# Mutating a minibinder against 5-formyltetrahydrofolate cyclo-ligase

The target is 5-formyltetrahydrofolate cyclo-ligase from Acidobacteriota.

Target sequence: MDTKAEFRAHLKARRDALPAPTREASSTAIGTHLDRLCRDRHYTRIGAFWPFGSEVDLRPAIAAHPAWLWFFPRVASTHPPRLAWGTEPLEKGQWGLMEPALAQHFLPPVQVLLVPGLAFDEEGYRIGYGRGFYDALLAKLPEDVLTVGLGFETQMHLPVPVEPHDWPVQALLSERGLRFLRPEA

Starting binder, the first template: SQAEEDSEFVDLIIFMMRASLKLGHPKALSKVERGLKILEGYPVSPKQKEQIEEIKAELKEKLAQ

All structures here are modeled, and every effect on binding is a prediction rather than a measurement.

## 1. S20M

Ser20, in the binder's first helix, only grazes target Pro161. What does a long methionine do here?

Result: The mutation is predicted to impair binding severely, so the template stays. The mutant has no reliable bound position, which suggests that the space beside target Pro161 is too tight for methionine.

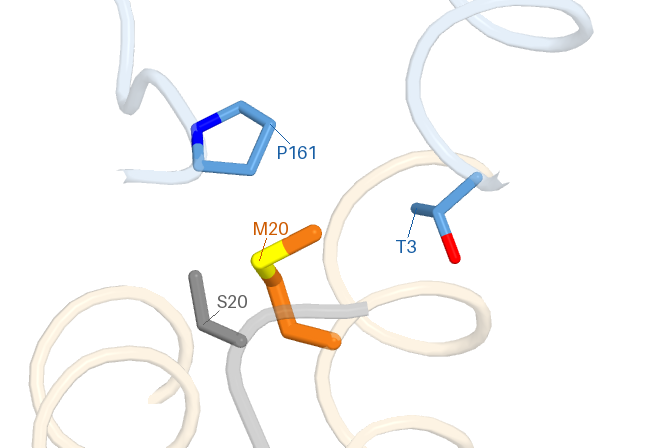
S20M near target Thr3 and Pro161, with the old side chain in gray, the new one in orange and target residues in blue. Here and below, any dashes link polar atoms that lie close in one sampled model; the text follows the consensus of the predictions, so the two can differ.

## 2. E4A, F15L and A19Q

In binder helix 1, Glu4 makes no lasting target contact, Phe15 rests on target Glu6 and Phe7, and Ala19 meets target Phe7 and Pro161. How does changing all three turn out?

Result: Predicted affinity is much higher, and this mutant becomes the template. Ala4 stays out of the interface, Leu15 keeps the same partners, and Gln19 adds target Lys4 to those of alanine. Binder Leu12 also gains target Phe7. A better fit around that ring is plausible, though this comparison cannot divide the credit.

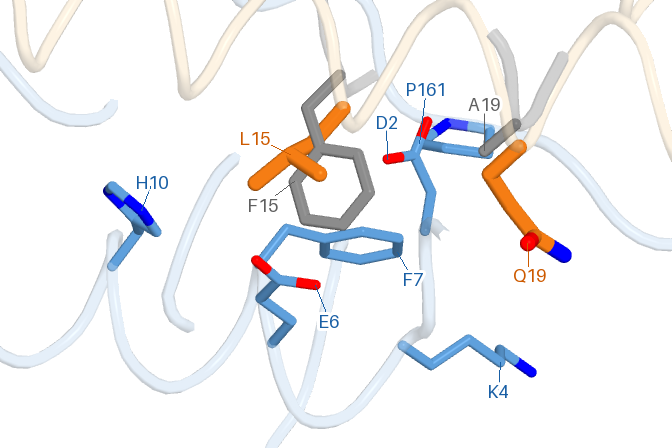
A19Q and F15L beside target Lys4, Glu6, Phe7 and Pro161.

## 3. L15F

Binder Leu15 lies against target Glu6 and Phe7. What happens if phenylalanine returns while Ala4 and Gln19 remain?

Result: The mutant comes out far behind in the prediction. Phe15 touches target Met1 and Phe7 but loses Glu6. Binder Met16 gains target Leu158, while contacts elsewhere with target His10 and Val160 disappear. Leu15 therefore matters in its own right, perhaps because a rigid ring shifts how the helix sits.

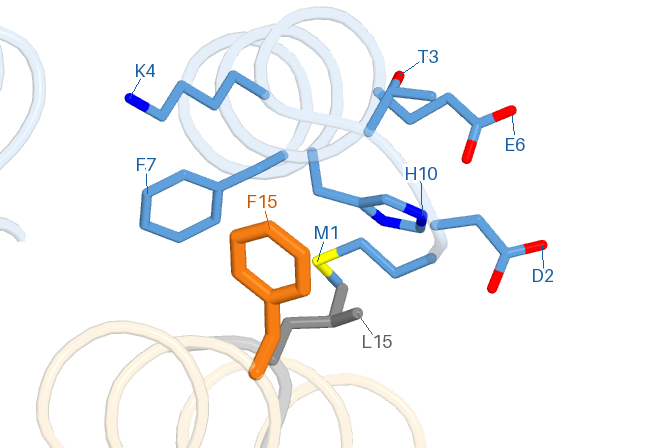
L15F with target Met1, Glu6, Phe7 and His10.

## 4. K31Y

Lys31, in binder helix 2, forms salt bridges with target Asp121 and Glu123 and lies along Pro159, Val160 and Val162. How does tyrosine compare?

Result: The mutation is computed to be strongly unfavorable, and no dependable complex emerges. Lysine probably suits this spot because its slender chain follows the target loop while its charged tip reaches the acids. Tyrosine is broader and neutral.

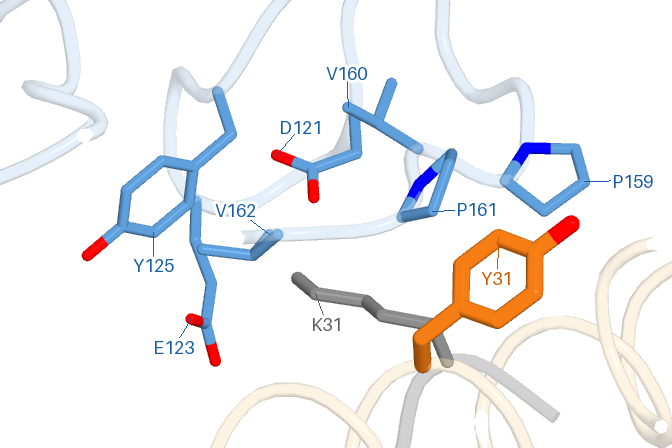
K31Y among target Asp121, Glu123, Pro159 and Val162.

## 5. Q19V

Binder Gln19 contacts target Lys4, Phe7 and Pro161. What follows from a shorter, branched valine?

Result: Predicted affinity is much lower. Val19 picks up target Thr3 but loses Phe7. Binder His25 gains target Glu163 and Pro164, yet binder Phe9, Leu12 and Lys31 part from target Arg14, His10 and Pro159, respectively. Branching next to the backbone may unsettle the helix, with effects along the interface.

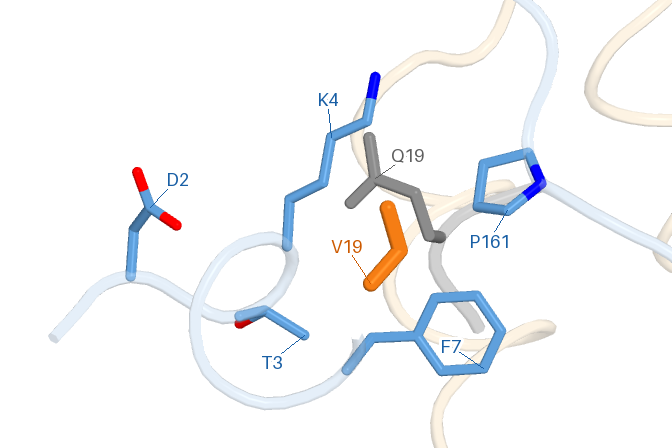
Q19V near target Thr3, Lys4, Phe7 and Pro161.

## 6. E8K

Glu8, in binder helix 1, just brushes target His10. Does reversing its charge matter?

Result: The reversal is predicted to impair binding greatly. Lys8 has no persistent target contact, and binder His25 gains target Pro164, so the contacts do not explain the loss. One possibility is that a negative charge better suits the target helix carrying His10 and Arg14.

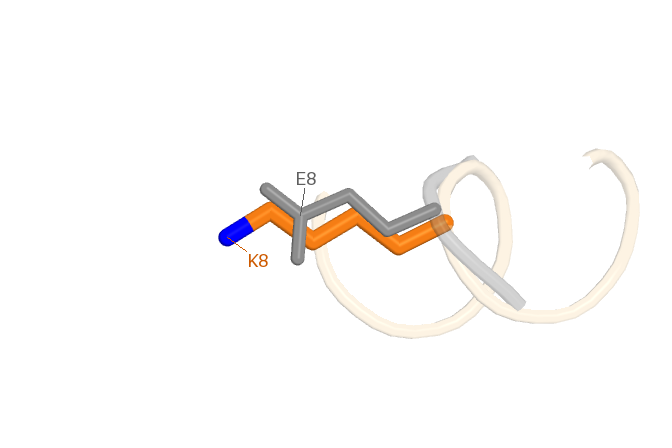
E8K, with no target residue near enough to be drawn.

## 7. L15A

The template's Leu15 covers target Glu6 and Phe7. What is the effect of trimming it to alanine?

Result: This mutant comes out behind in the prediction. Ala15 hardly reaches target Phe7, and binder Met16 trades target Val160 for Leu11. A methyl group seems too small to cover this surface, whereas phenylalanine seems too bulky.

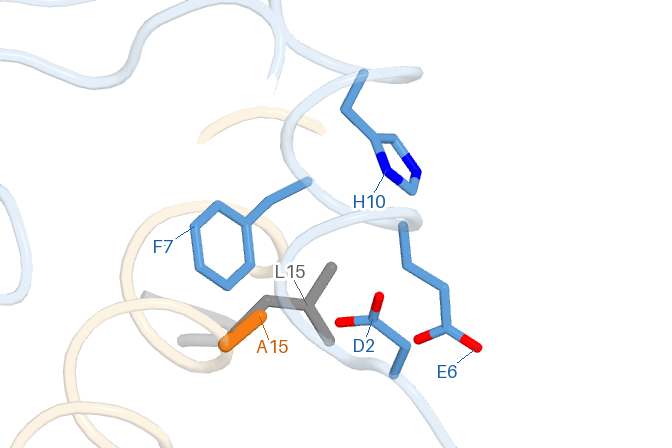
L15A opposite target Glu6, Phe7 and His10.

## 8. E8Y, I13V and S20I

Binder Glu8 grazes target His10, Ile13 rests on target Pro159, and Ser20 skims target Pro159, Val160 and Pro161. How do tyrosine, valine and isoleucine fare in their places?

Result: The combination is computed to be highly unfavorable. Tyr8 and Ile20 firm up the faint contacts, and Val13 retains target Pro159. However, binder Leu23 leaves target Pro161 and Glu163, and binder His25 loses its hydrogen bond to the target's Val162 backbone. Bulk at position 20 may push this end away, although no mutation is isolated.

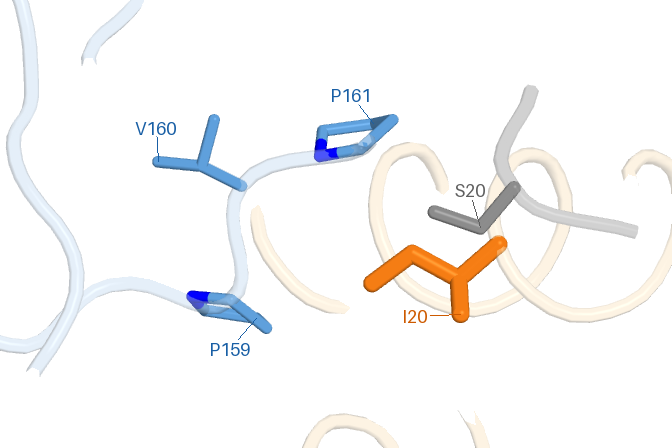
S20I against target Pro159, Val160 and Pro161.

## 9. M16L

Met16, in binder helix 1, sits between target Phe7 and the loop residues Pro159, Val160 and Pro161. What does leucine change?

Result: Leucine is predicted to improve binding, and M16L joins the template. Leu16 keeps target Phe7, Pro159 and Pro161 but gives up Val160, so added contacts are not the explanation. Being less flexible than methionine, leucine may fill this hydrophobic space at a smaller cost in lost motion.

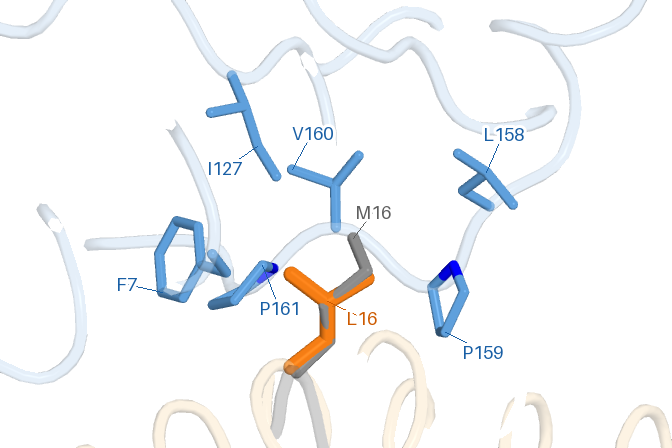
M16L with target Phe7, Pro159, Val160 and Pro161.

## 10. I13W

Binder Ile13 leans on target Pro159 from helix 1. How does tryptophan perform there?

Result: Predicted affinity is far lower, and the binder cannot be placed with confidence. Aromatic rings often stack well on proline, but this site probably lacks room for an indole.

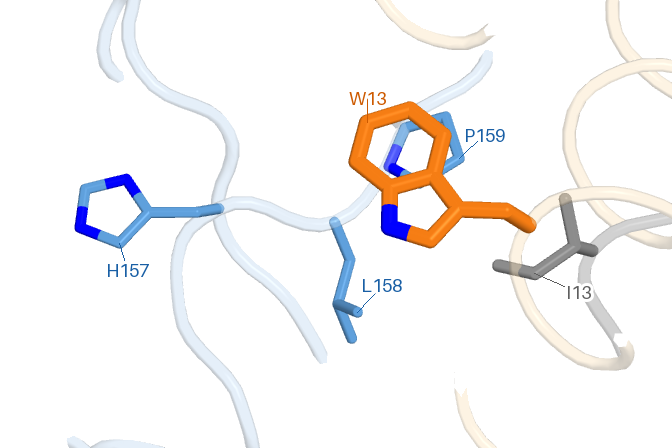
I13W beside target His157, Leu158 and Pro159.

## 11. L16Y, Q19V and K31M

Binder Leu16 and Gln19 share target Phe7 and Pro161, while Lys31 pairs with target Asp121 and Glu123. What happens when they become tyrosine, valine and methionine?

Result: The mutant falls far behind in the prediction, with no trustworthy bound arrangement. Methionine cannot form the salt bridges, Tyr16 may crowd the center, and Q19V is already unfavorable alone in mutant 5. Any of these could contribute.

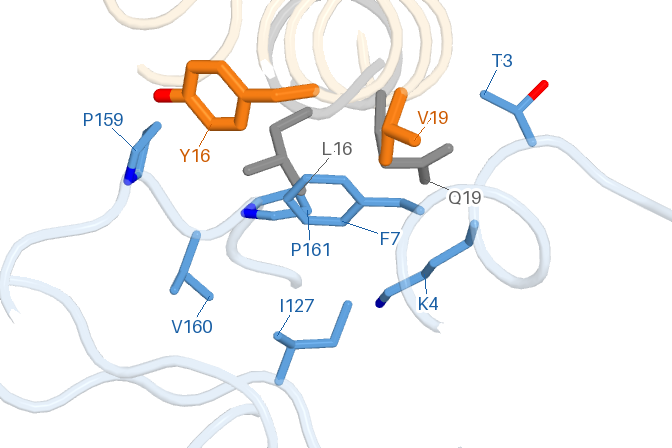
L16Y and Q19V near target Lys4, Phe7, Pro159 and Pro161.

## 12. L15W, Q19F and L23I

Along binder helix 1, Leu15 meets target Glu6, Phe7 and His10; Gln19 meets target Lys4, Phe7 and Pro161; and Leu23 meets target Pro161 and Glu163. What do two aromatics and an isoleucine bring?

Result: Together they are predicted to impair binding sharply. Each position keeps its partners, and Phe19 adds target Thr3, but binder His25 loses its hydrogen bond to target Val162. The larger side chains may prop the binder's loop away from the target.

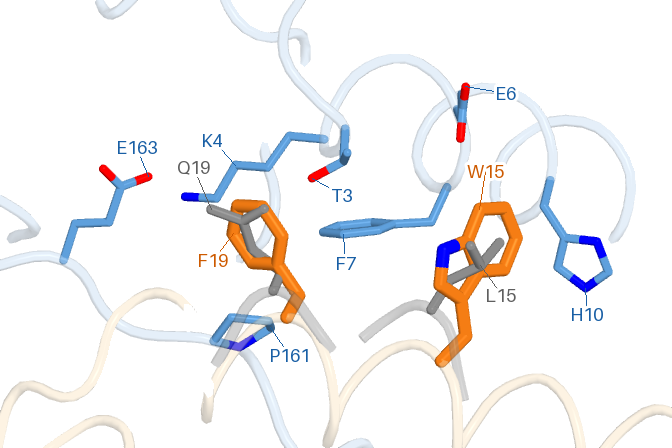
Q19F and L15W facing target Thr3, Glu6, Phe7, His10 and Pro161.

## 13. L16F, K31Y and I38T

Binder Leu16, Lys31 and Ile38 all touch target Pro159, and Lys31 also bridges to target Asp121 and Glu123. How does the design respond to phenylalanine, tyrosine and threonine?

Result: The set is computed to be very unfavorable, and its placement on the target is uncertain. K31Y alone behaves this way in mutant 4 and may be sufficient, so little can be concluded about Phe16 or Thr38.

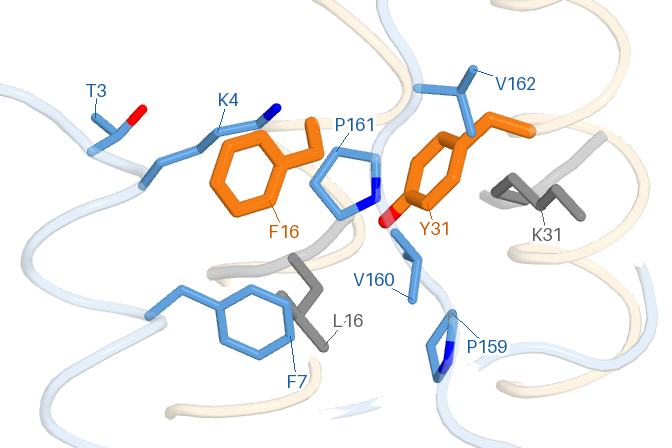
K31Y and L16F with target Phe7, Pro159, Pro161 and Val162.

## 14. D11H

Asp11, in binder helix 1, makes only glancing contact with target His10. What does histidine do in its place?

Result: Predicted affinity is essentially unchanged, and the template keeps Asp11. His11 hydrogen-bonds to target Glu6 and settles against His10, while binder Leu12 loses its contact with that target histidine. The gains and the loss may cancel.

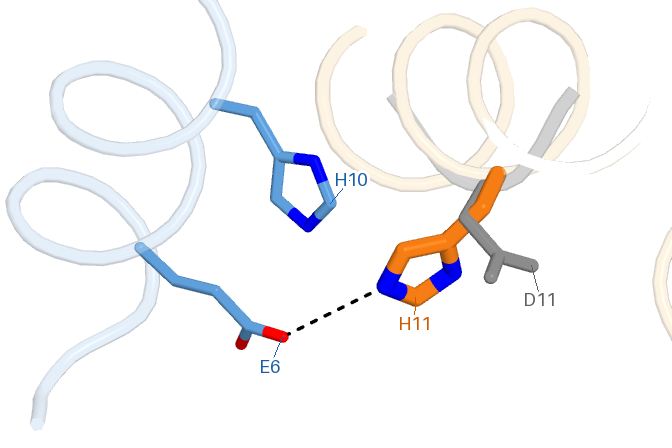
D11H next to target Glu6 and His10.

## 15. L12F, L16V and H25K

Binder Leu12 contacts target Phe7, His10 and Leu11, and Leu16 contacts target Phe7, Pro159 and Pro161. His25, in the binder's loop, bonds to the target's Val162 backbone and touches Pro164. What comes of replacing all three?

Result: The mutant comes out far behind in the prediction and finds no convincing pose. Crowding by Phe12, a gap at Val16 and removal of the histidine's hydrogen bond are all possible causes.

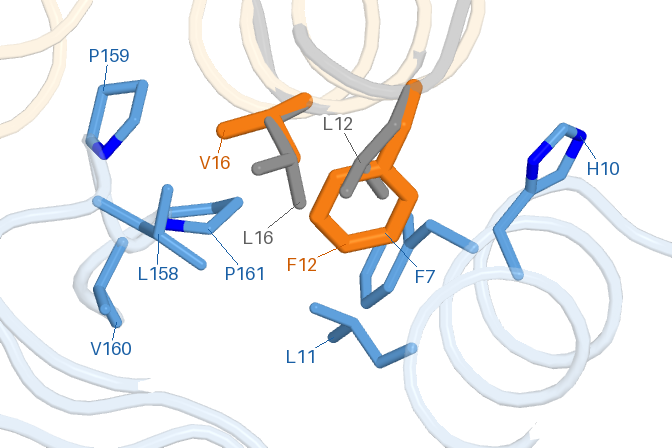
L12F and L16V, laid onto the template's pose, with target Phe7, His10, Leu11 and Pro159.

## 16. F9Q, L15V and L16Y

Binder Phe9 lies against target Arg14 and Leu158, while binder Leu15 and Leu16 flank target Phe7. How do glutamine, valine and tyrosine compare?

Result: Predicted affinity is much lower, and the complex is too uncertain for contacts to be read. Glutamine removes hydrophobic surface, valine shortens the reach and tyrosine adds central bulk. Each could spoil the fit of helix 1.

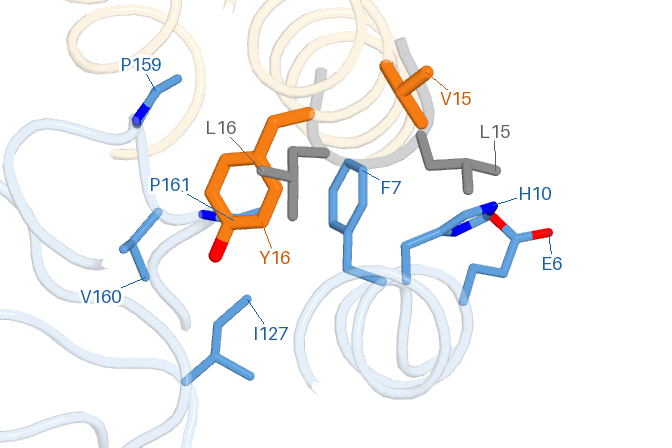
L16Y and L15V near target Glu6, Phe7, Pro159 and Pro161.

## 17. I13M, Q19Y and S20V

Binder Ile13 touches target Pro159, Gln19 touches target Lys4, Phe7 and Pro161, and Ser20 skims target Val160 and Pro161. What is the effect of methionine, tyrosine and valine?

Result: These mutations are predicted to impair binding heavily. Met13 keeps target Pro159, Tyr19 adds target Thr3, and Val20 presses on target Pro159 and Pro161. Binder Lys27 and Lys31 gain contacts too, but Leu16 loses target Pro161, Leu23 loses target Glu163, and the His25 hydrogen bond disappears. As in mutants 8 and 12, bulk at position 19 or 20 may displace this end of the binder.

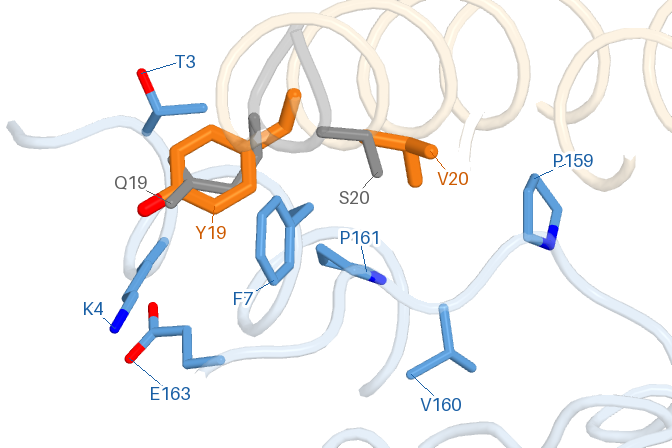
Q19Y and S20V beside target Thr3, Phe7, Pro159 and Pro161.

## What the target wants from a binder

The best design is mutant 9, which carries E4A, F15L, M16L and A19Q. Its modeled interface is confident, and its predicted affinity is much higher than the starting binder's.

Final sequence: SQAAEDSEFVDLIILLMRQSLKLGHPKALSKVERGLKILEGYPVSPKQKEQIEEIKAELKEKLAQ

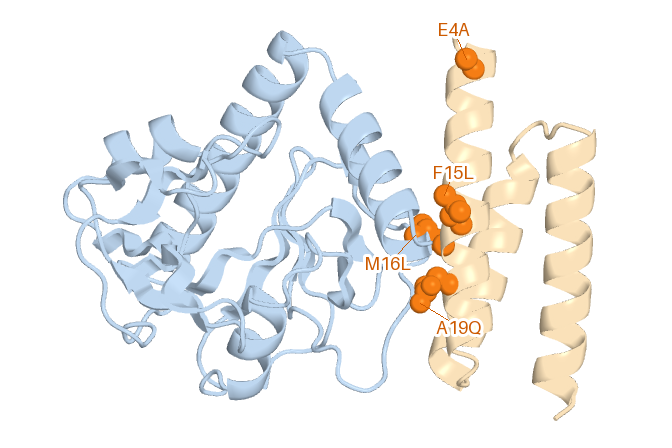
The final complex, with the target in pale blue, the binder in pale orange and the side chains that differ from the start as orange spheres.

The predictions favor medium-sized side chains around target Phe7, Pro159 and Pro161: leucine at binder positions 15 and 16, glutamine over valine at 19, and a small serine next door at 20. Binder Phe9, Leu12, Ile13, Leu23 and Ile38 extend this hydrophobic face, although their individual preferences are less well established.

They also favor keeping the polar contacts. Binder Lys31 pairs with target Asp121 and Glu123, accompanied by binder Lys27 and Arg34 at target Glu123 and Glu122. Binder His25 holds the target's Val162 backbone, and glutamate is preferred to lysine at binder position 8.

The predictions argue against phenylalanine or alanine at binder position 15, tryptophan at 13, methionine at 20 and tyrosine at 31. Aromatics at 16 or 19 also look risky, though they appear only in combinations. Extra contact from a larger side chain does not appear to pay when it costs the His25 hydrogen bond.